# Reshaping a nanobody against a DUF433 protein

Here is our target, a bacterial DUF433 domain-containing protein: MPIMATATLDWSDCPLVEVIPGKVSGAPLLKNTRLPVEAITGNYDAFREEGLSPDEAIAETLDCYPEAGLDAIKAILSYRAAHQFQAQL

And here is the starting binder, a nanobody: DVQLVESGGGLVQAGGSLGLSCAASGTISNIRLMGWYRQAPGKQREMVATSFSTGLTKYADSAKGRFTISRDNAKNTVYLQMNSLKPEDTAVYYCNYGIVDDYGRFHKYWGQGTQVTVSS

Backbone model:
Amino acid sequence: MPIMATATLDWSDCPLVEVIPGKVSGAPLLKNTRLPVEAITGNYDAFREEGLSPDEAIAETLDCYPEAGLDAIKAILSYRAAHQFQAQL
Amino acid sequence: DVQLVESGGGLVQAGGSLGLSCAASGTISNIRLMGWYRQAPGKQREMVATSFSTGLTKYADSAKGRFTISRDNAKNTVYLQMNSLKPEDTAVYYCNYGIVDDYGRFHKYWGQGTQVTVSS
């Protein structure tokens, strides 16, 4: 499972993500929050490394960031899965 | 900084029981998992049991039915009750906490390990 790609990924086509200069050092954020997308993907990946299923890891990530909401967490993870190899280029 | 202090290891005969504990000290918030790993001589470290903040638990197949993980959140302490011990359970047991920092980053912290020796 690639863990390192989120910060270099092109999030411009993700409707849930914004990059605002000067806000959280320009990190990709969940819109209308200060929550870095990397917090969502990184926590999910850490839980998957502990042997949790995708659904279990999503539930643990949501418990950590309930303000993100289930649908947003799923959408962020789906976007990364669909675009991960493009960002590497 | 987080420090983990393990206790409860020792020598036990096959079929016996041991209880391990691991307490965290220092500034502690956002603990997302507490667990136990073990490493036998010449083998890779393996997960034994993990307790997640939602209440979910996971066990290695070798531990299911014999070992029970539990936690006391008020004391930031995780326990491992090991029953029906076998010589193949002989290993150094490490506690492990997963903690999320103020930037949302997940960090794993490890204890120094406690020896469990099961004689035949």

Let's begin with the site, numbering each chain sequentially rather than by an antibody scheme. The target offered a mostly helical surface, with acidic E50, E56, E60 and D63 alongside hydrophobic A46, F47, L52 and C64. Its A39, N43 and Y65 lay near the binder's CDR3 loop.

Nobody measured binding here, so every structure and outcome you'll meet is a computed prediction. A script chose the swaps, applying each trial to the best design so far.

## Trial 1: G104N

The first swap put asparagine at G104 in CDR3, whose backbone hydrogen-bonded to target N43 and Y65. Predicted binding after G104N improved, and the swap was carried forward.

N104 kept the backbone bond to N43, packed against target A39 and Y65, and hydrogen-bonded to Y65. Binder S53 also gained a bond to target E60. The new side chain probably filled space that glycine had left empty.

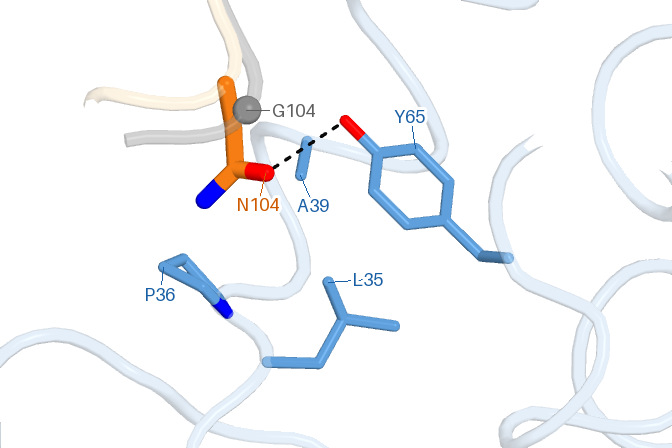
G104N, with the old residue gray, the new one orange, and target L35, P36, A39 and Y65 blue. Only one of the repeated predictions is pictured each time, with dashes for its possible hydrogen bonds; the text follows the consensus of the predictions, so the two can differ.

## Trial 2: L33I and T54L

In CDR1, L33 rested against target E50, while in CDR2, T54 hydrogen-bonded to target E60 and touched D63. With L33I and T54L in place, the binder was predicted to underperform the best design so far.

I33 added target F47, and L54 added A59 while bonding to E60 through its backbone. Other contacts disappeared, including binder S53's bond to D63. Leucine may have suited this acidic patch poorly, though either swap could be responsible.

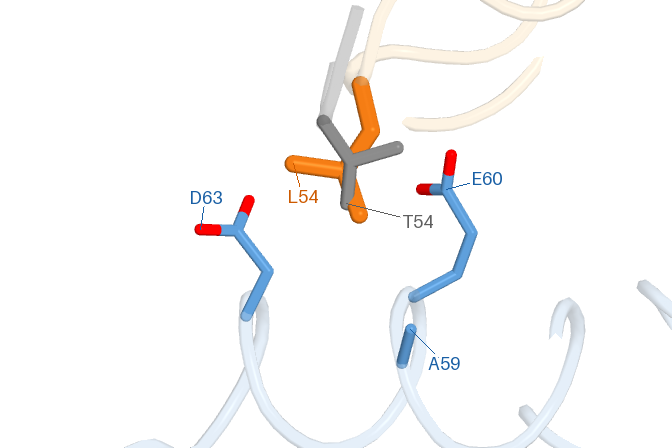
T54L beside target A59, E60 and D63.

## Trial 3: F52H and V100S

The ring of F52, in CDR2, lay against target F47, E50, L52 and E60, and V100, in CDR3, touched target C64. Put simply, F52H with V100S made the modelled binder stick far less tightly.

No reliable bound arrangement emerged. Both swaps made hydrophobic contact points more polar, which plausibly explains the loss.

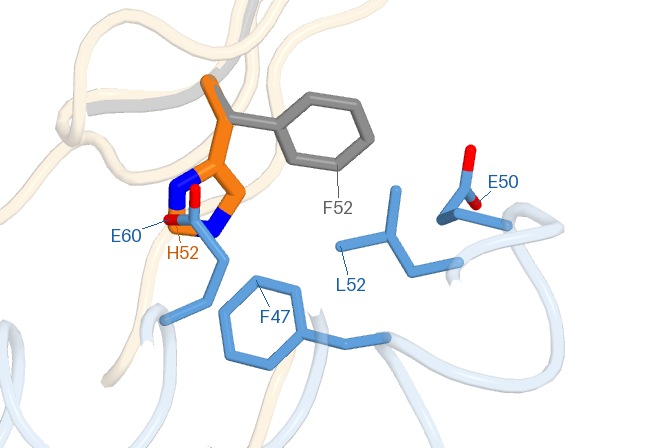
F52H laid onto the earlier pose, near target F47, E50, L52 and E60.

## Trial 4: F52N and S53N

Here asparagine replaced both that same ring and its neighbor S53, which hydrogen-bonded to target E60 and D63. This mutant was expected to bind far less avidly than the best design so far.

Its placement was too uncertain to read contacts from. I suspect a small amide could not cover the surface that phenylalanine had, although S53N may have contributed.

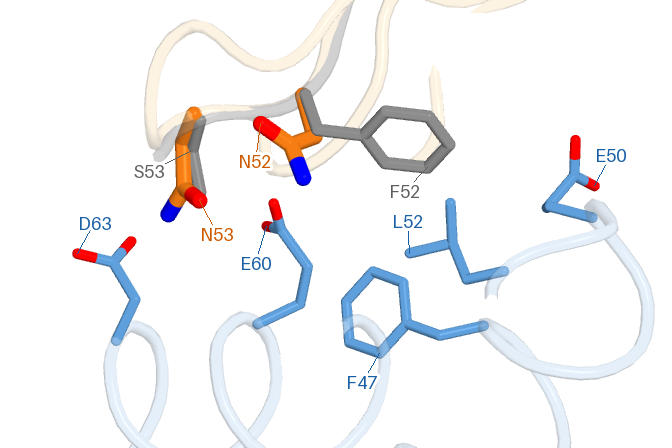
F52N and S53N laid onto the earlier pose, near target F47, L52, E60 and D63.

## Trial 5: F106T and K108Y

Over in CDR3, F106 leaned on target A46, and K108 formed a salt bridge with target E50. For the binder carrying F106T and K108Y, predicted association was strongly disfavored relative to the best design so far.

Again, there was no trustworthy complex to inspect. Giving up a hydrophobic contact and a charge pair together may have cost too much.

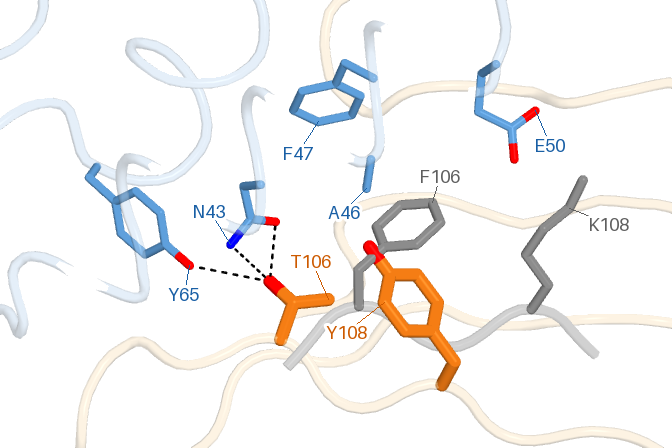
F106T and K108Y with target N43, A46, F47, E50 and Y65.

## Trial 6: F52Y and V100I

Binder F52, against target F47, E50, L52 and E60, became tyrosine, and V100, against target C64, became isoleucine. Computed binding after these swaps improved, and both joined N104 in the best design so far.

Y52 retained F47, L52 and E60, while I100 reached target N43 as well as C64. Binder K108 added packing against E50, and S53 lost its bond to E60. Slightly larger side chains of similar character probably fitted more snugly, but we can't credit either alone.

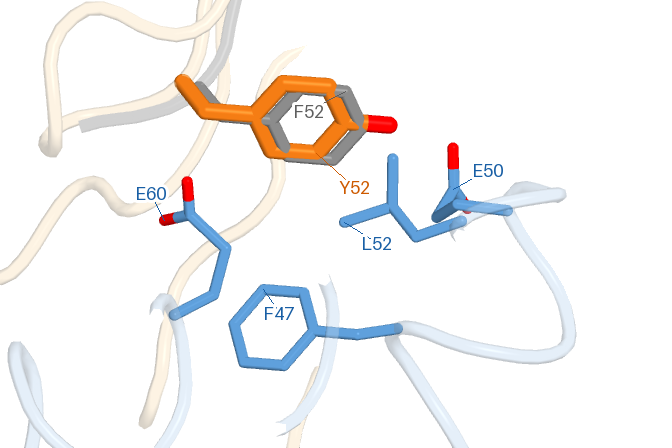
F52Y among target F47, E50, L52 and E60.

## Trial 7: T54R

Next, arginine replaced binder T54, which hydrogen-bonded to target E60 and packed against E60 and D63. With T54R in place, the binder roughly matched the best design so far in the prediction, and threonine stayed.

R54 touched target A59, E60 and D63, with a backbone bond to E60 but no salt bridge. Binder Y52 lost its packing on F47 and E60 as hydrogen bonds appeared nearby, so gains and losses may have cancelled.

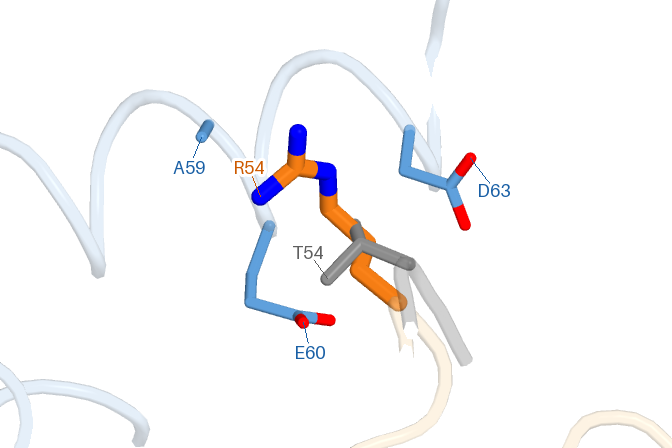
T54R beside target A59, E60 and D63.

## Trial 8: S53A

Binder S53 hydrogen-bonded to target D63, and alanine removed its hydroxyl. In short, S53A left the modelled binder sticking about as before, and it was not adopted.

A53 only grazed E60 and D63, and binder Y52 lost contact with target F47. The serine's bond was apparently worth little, perhaps because water could serve the carboxylate equally well.

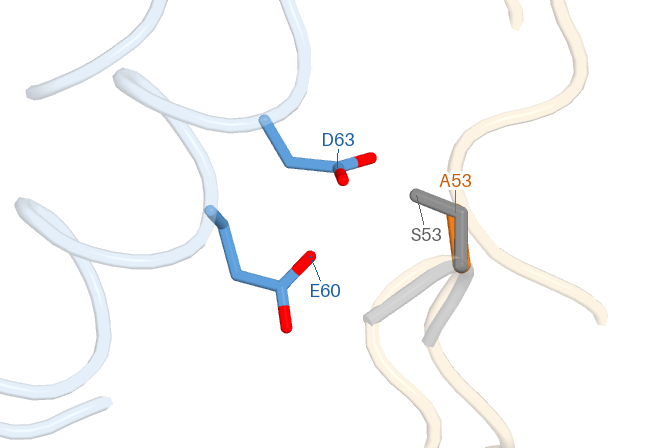
S53A beside target E60 and D63.

## Trial 9: Y52R and N104Q

Binder Y52 sat against target F47, L52 and E60, while N104 engaged target A39, N43 and Y65. The mutant with Y52R and N104Q was expected to bind much less avidly than the best design so far.

The prediction settled on no dependable pose. Arginine may have been a poor substitute for a ring on hydrophobic surface, and glutamine may have overshot asparagine's position.

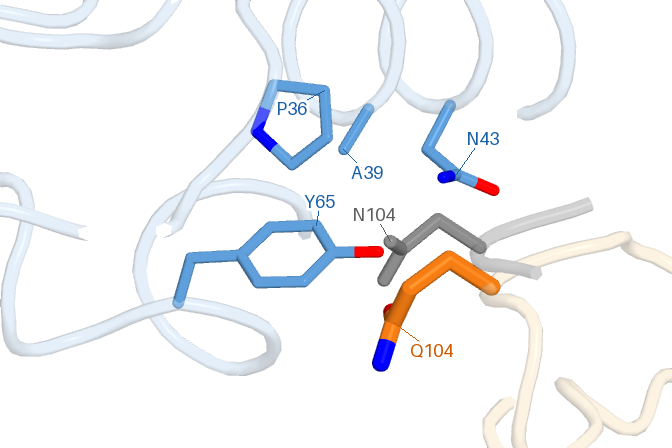
N104Q laid onto the earlier pose, near target P36, A39, N43 and Y65.

## Trial 10: S53G and F106Y

This pair changed binder S53, bonded to target D63, and F106, resting on target A46. With S53G and F106Y, computed association was disfavored relative to the best design so far.

Y106 still touched A46, and the backbones of binder G53 and T54 bonded to target E60. Since alanine had been tolerated at 53, glycine's flexibility or the tyrosine's hydroxyl seems a likelier cause than the missing serine bond.

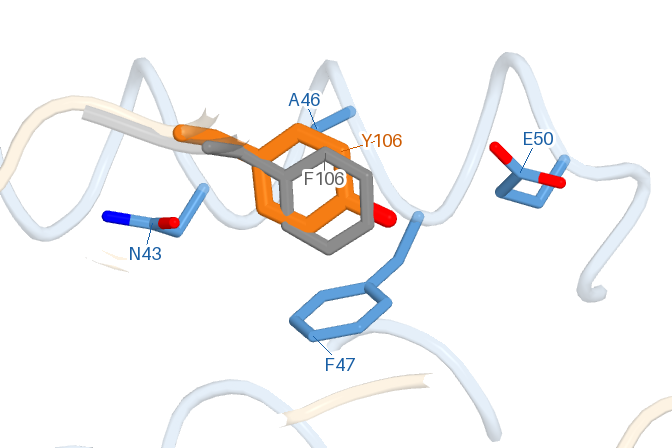
F106Y with target N43, A46, F47 and E50.

## Trial 11: N104G and K108H

Binder N104, against target A39, N43 and Y65, returned to glycine, while K108, salt-bridged to target E50, became histidine. Predicted binding after these swaps deteriorated sharply.

G104 kept only the backbone bond to N43, and H108 offered E50 a hydrogen bond in place of the salt bridge. Both changes plausibly loosened CDR3's hold, but this trial couldn't separate them.

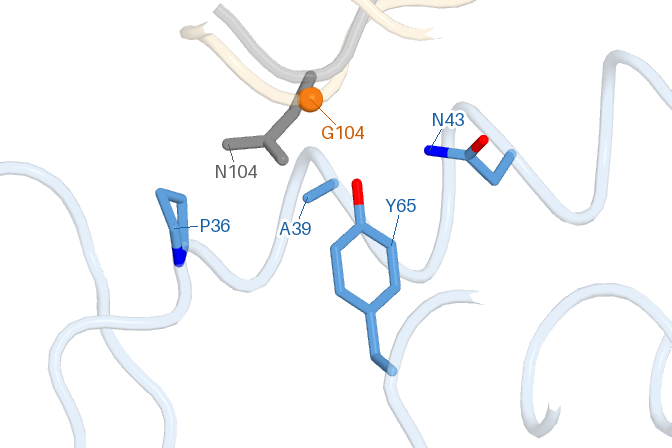
N104G beside target P36, A39, N43 and Y65.

## Trial 12: I99V and N104G

I99, in CDR3, had no lasting contact with the target, whereas N104 met target A39, N43 and Y65. With I99V and N104G in place, the binder was predicted to fall far short of the best design so far.

V99 likewise made no persistent contact, and G104 again lost A39 and Y65. Suspicion fell on the glycine, though an indirect effect of valine remained possible.

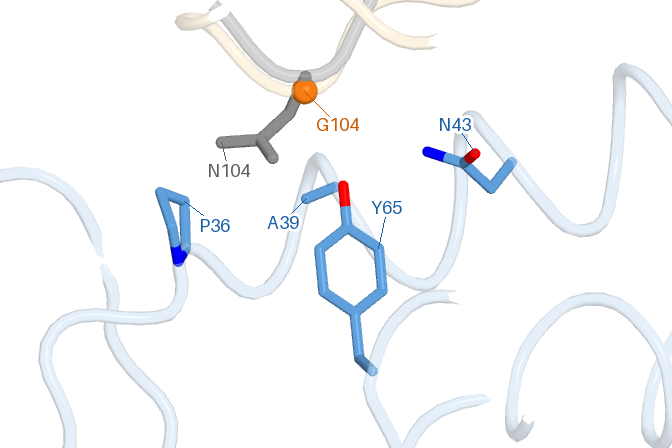
N104G with target P36, A39, N43 and Y65.

## Trial 13: S29T

Now to CDR1, where S29 made no consistent contact with the target. Simply put, S29T left the binder predicted to stick much as before, so serine stayed.

T29 found no regular partner either. Presumably the extra methyl group lay too far from the interface to matter.

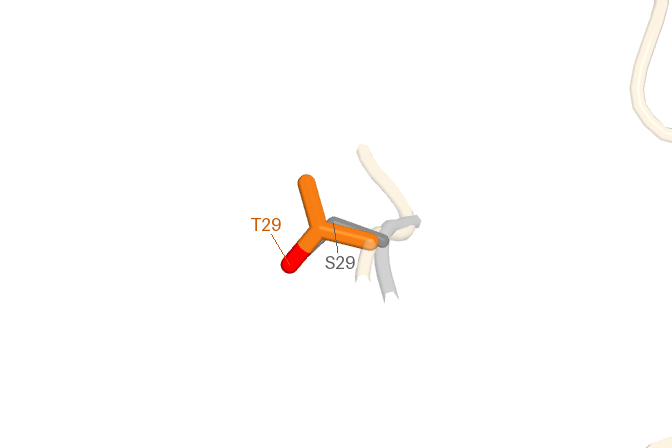
S29T, with no target residue near enough to draw.

## Trial 14: N104G

This time glycine alone replaced binder N104, the partner of target A39, N43 and Y65. The N104G mutant was expected to bind far less avidly than the best design so far.

The backbone bond to N43 survived, but the A39 and Y65 contacts vanished, and binder F106 reaching target F47 did not compensate. Here we have the swap isolated, and it could account for much of the loss in trials 11 and 12.

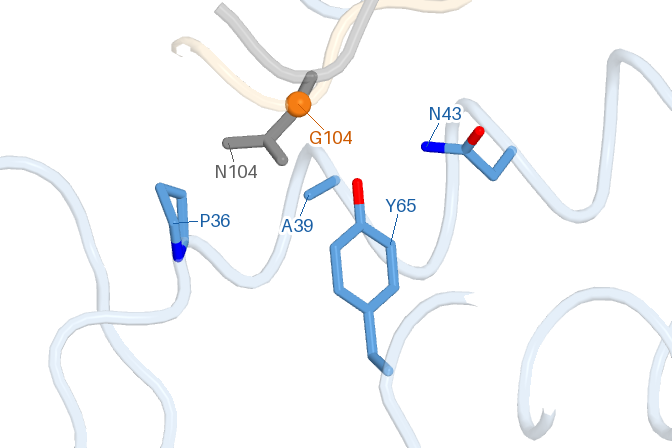
N104G near target P36, A39, N43 and Y65.

## Trial 15: I100N

Binder I100 packed against target N43 and C64, and asparagine brought a polar group of similar size. For the binder carrying I100N, modelled association was disfavored relative to the best design so far.

N100 hydrogen-bonded to target N43 and Y65 but gave up the packing, and binder K108 stopped packing on target E50. The new bonds probably couldn't repay the cost of stripping water from an amide and losing hydrophobic contact.

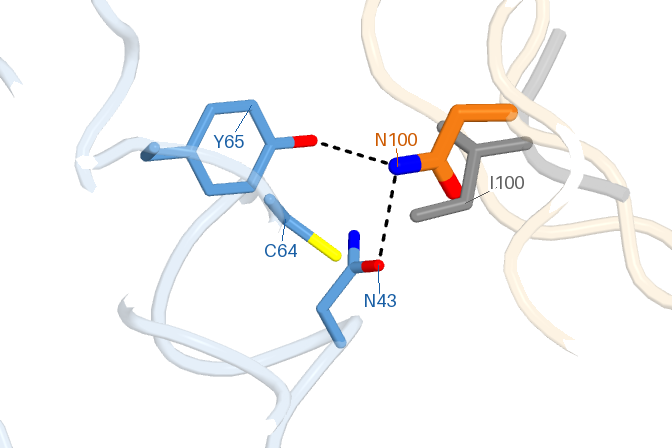
I100N beside target N43, C64 and Y65.

## Trial 16: S53G and T54D

Back in CDR2, S53 hydrogen-bonded to target D63, and T54 to target E60. Computed binding after S53G and T54D deteriorated greatly.

Both new residues bonded to E60 through their backbones, but D54 also put a negative charge next to it. Binder Y52 lost target F47 and E60, and L56 lost target L52. Repulsion and a looser loop likely outweighed a new salt bridge from binder R32 to E60.

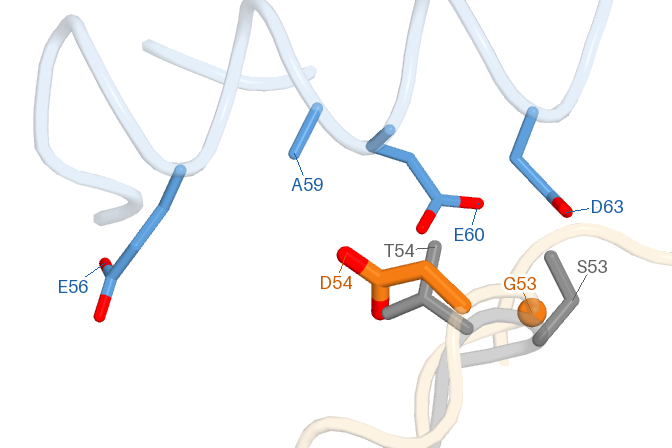
S53G and T54D with target E56, A59, E60 and D63.

## Trial 17: Y52K

Lysine replaced binder Y52, the ring lying on target F47, L52 and E60. With Y52K in place, the binder was predicted to underperform the best design so far by a wide margin.

No convincing bound structure emerged. Every variant lacking phenylalanine or tyrosine here had shared that fate, which suggests that this patch needed a large, mostly hydrophobic ring despite the surrounding acids.

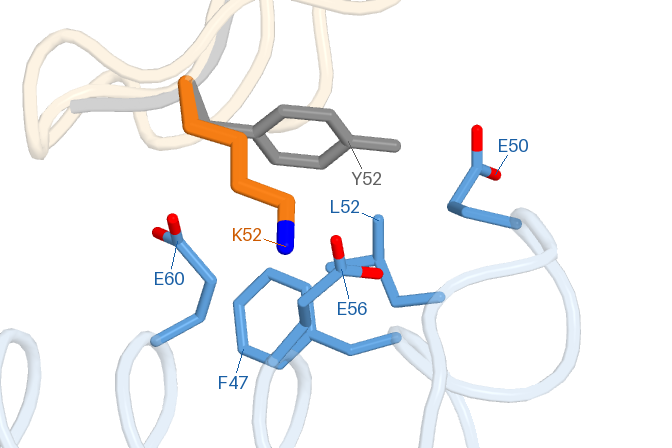
Y52K laid onto the earlier pose, near target F47, E50, L52, E56 and E60.

## Trial 18: I100T and K108Y

Binder I100 touched target N43 and C64, and K108 paired with target E50. Put plainly, I100T with K108Y made the modelled binder stick much less tightly.

T100 merely brushed N43. Y108 packed against E50 and hydrogen-bonded to it but carried no charge, and binder R32 lost its salt bridge to target D63. Lost packing and lost charge pairing may both have contributed.

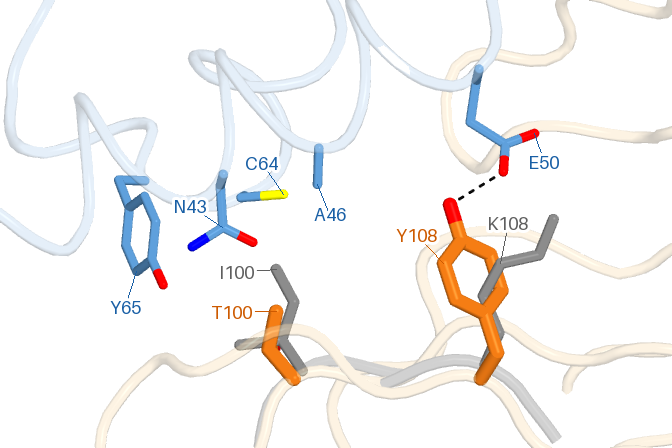
I100T and K108Y with target N43, A46, E50, C64 and Y65.

## Trial 19: L56Y

In CDR2, L56 lay against target L52 and E56. The L56Y mutant was expected to bind less avidly than the best design so far.

Y56 kept both partners and added a hydrogen bond to E56, yet binder Y52 lost its packing on target F47 and E60. The bulkier side chain may have nudged that ring out of place.

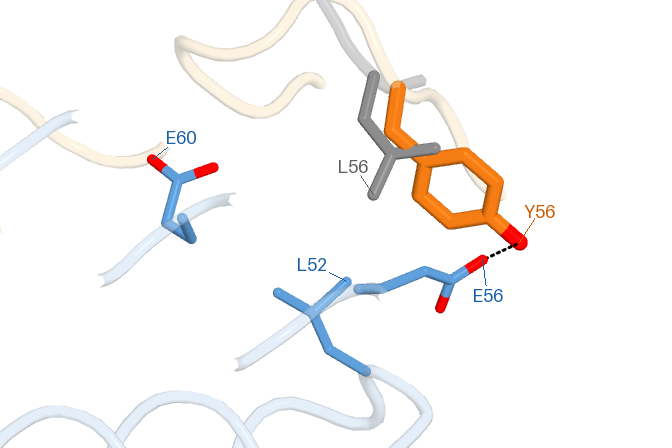
L56Y beside target L52, E56 and E60.

## The design with F52Y, V100I and G104N

The overall best came from trial 6, and its predicted binding was far better than the starting binder's, with a confidently modelled interface.

Here is its sequence: DVQLVESGGGLVQAGGSLGLSCAASGTISNIRLMGWYRQAPGKQREMVATSYSTGLTKYADSAKGRFTISRDNAKNTVYLQMNSLKPEDTAVYYCNYGIIDDYNRFHKYWGQGTQVTVSS

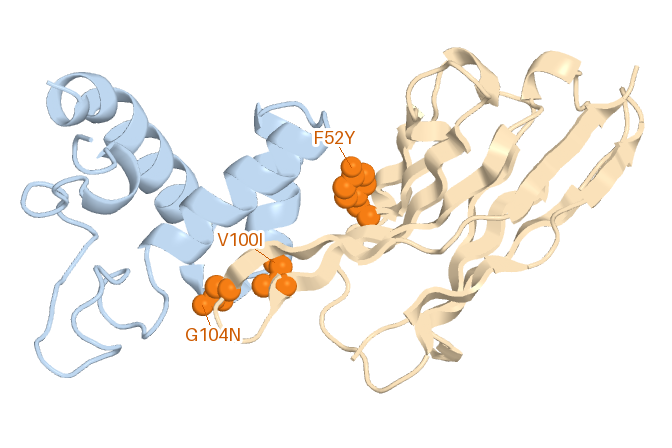
The whole final complex, with the target pale blue, the binder pale orange, and the side chains of F52Y, V100I and G104N as orange spheres.

So what does this target want from a binder? The predictions favored asparagine at 104, fitted against target A39, N43 and Y65, and tyrosine or phenylalanine at 52, over target F47 and L52. At 100 they favored a branched hydrophobic side chain against target C64.

Around those positions, the favored design met the target's acids with positive charges: binder R32 with D63, K58 with E56, and K108 with E50. It also kept F106 on target A46 and L56 on target L52. Bear in mind that R32 and K58 were never varied, and F106 and K108 changed only alongside other swaps. There was some freedom, too, since the binder tolerated threonine at 29, alanine at 53 and arginine at 54.

The predictions argued against glycine at 104, small polar or charged residues at 52, polar ones at 100, and tyrosine at 56. Paired swaps also cast doubt on glycine at 53, an acid at 54, and removing the charge at 108. Above all, they favored preserving snug packing, even when a swap offered extra hydrogen bonds in exchange.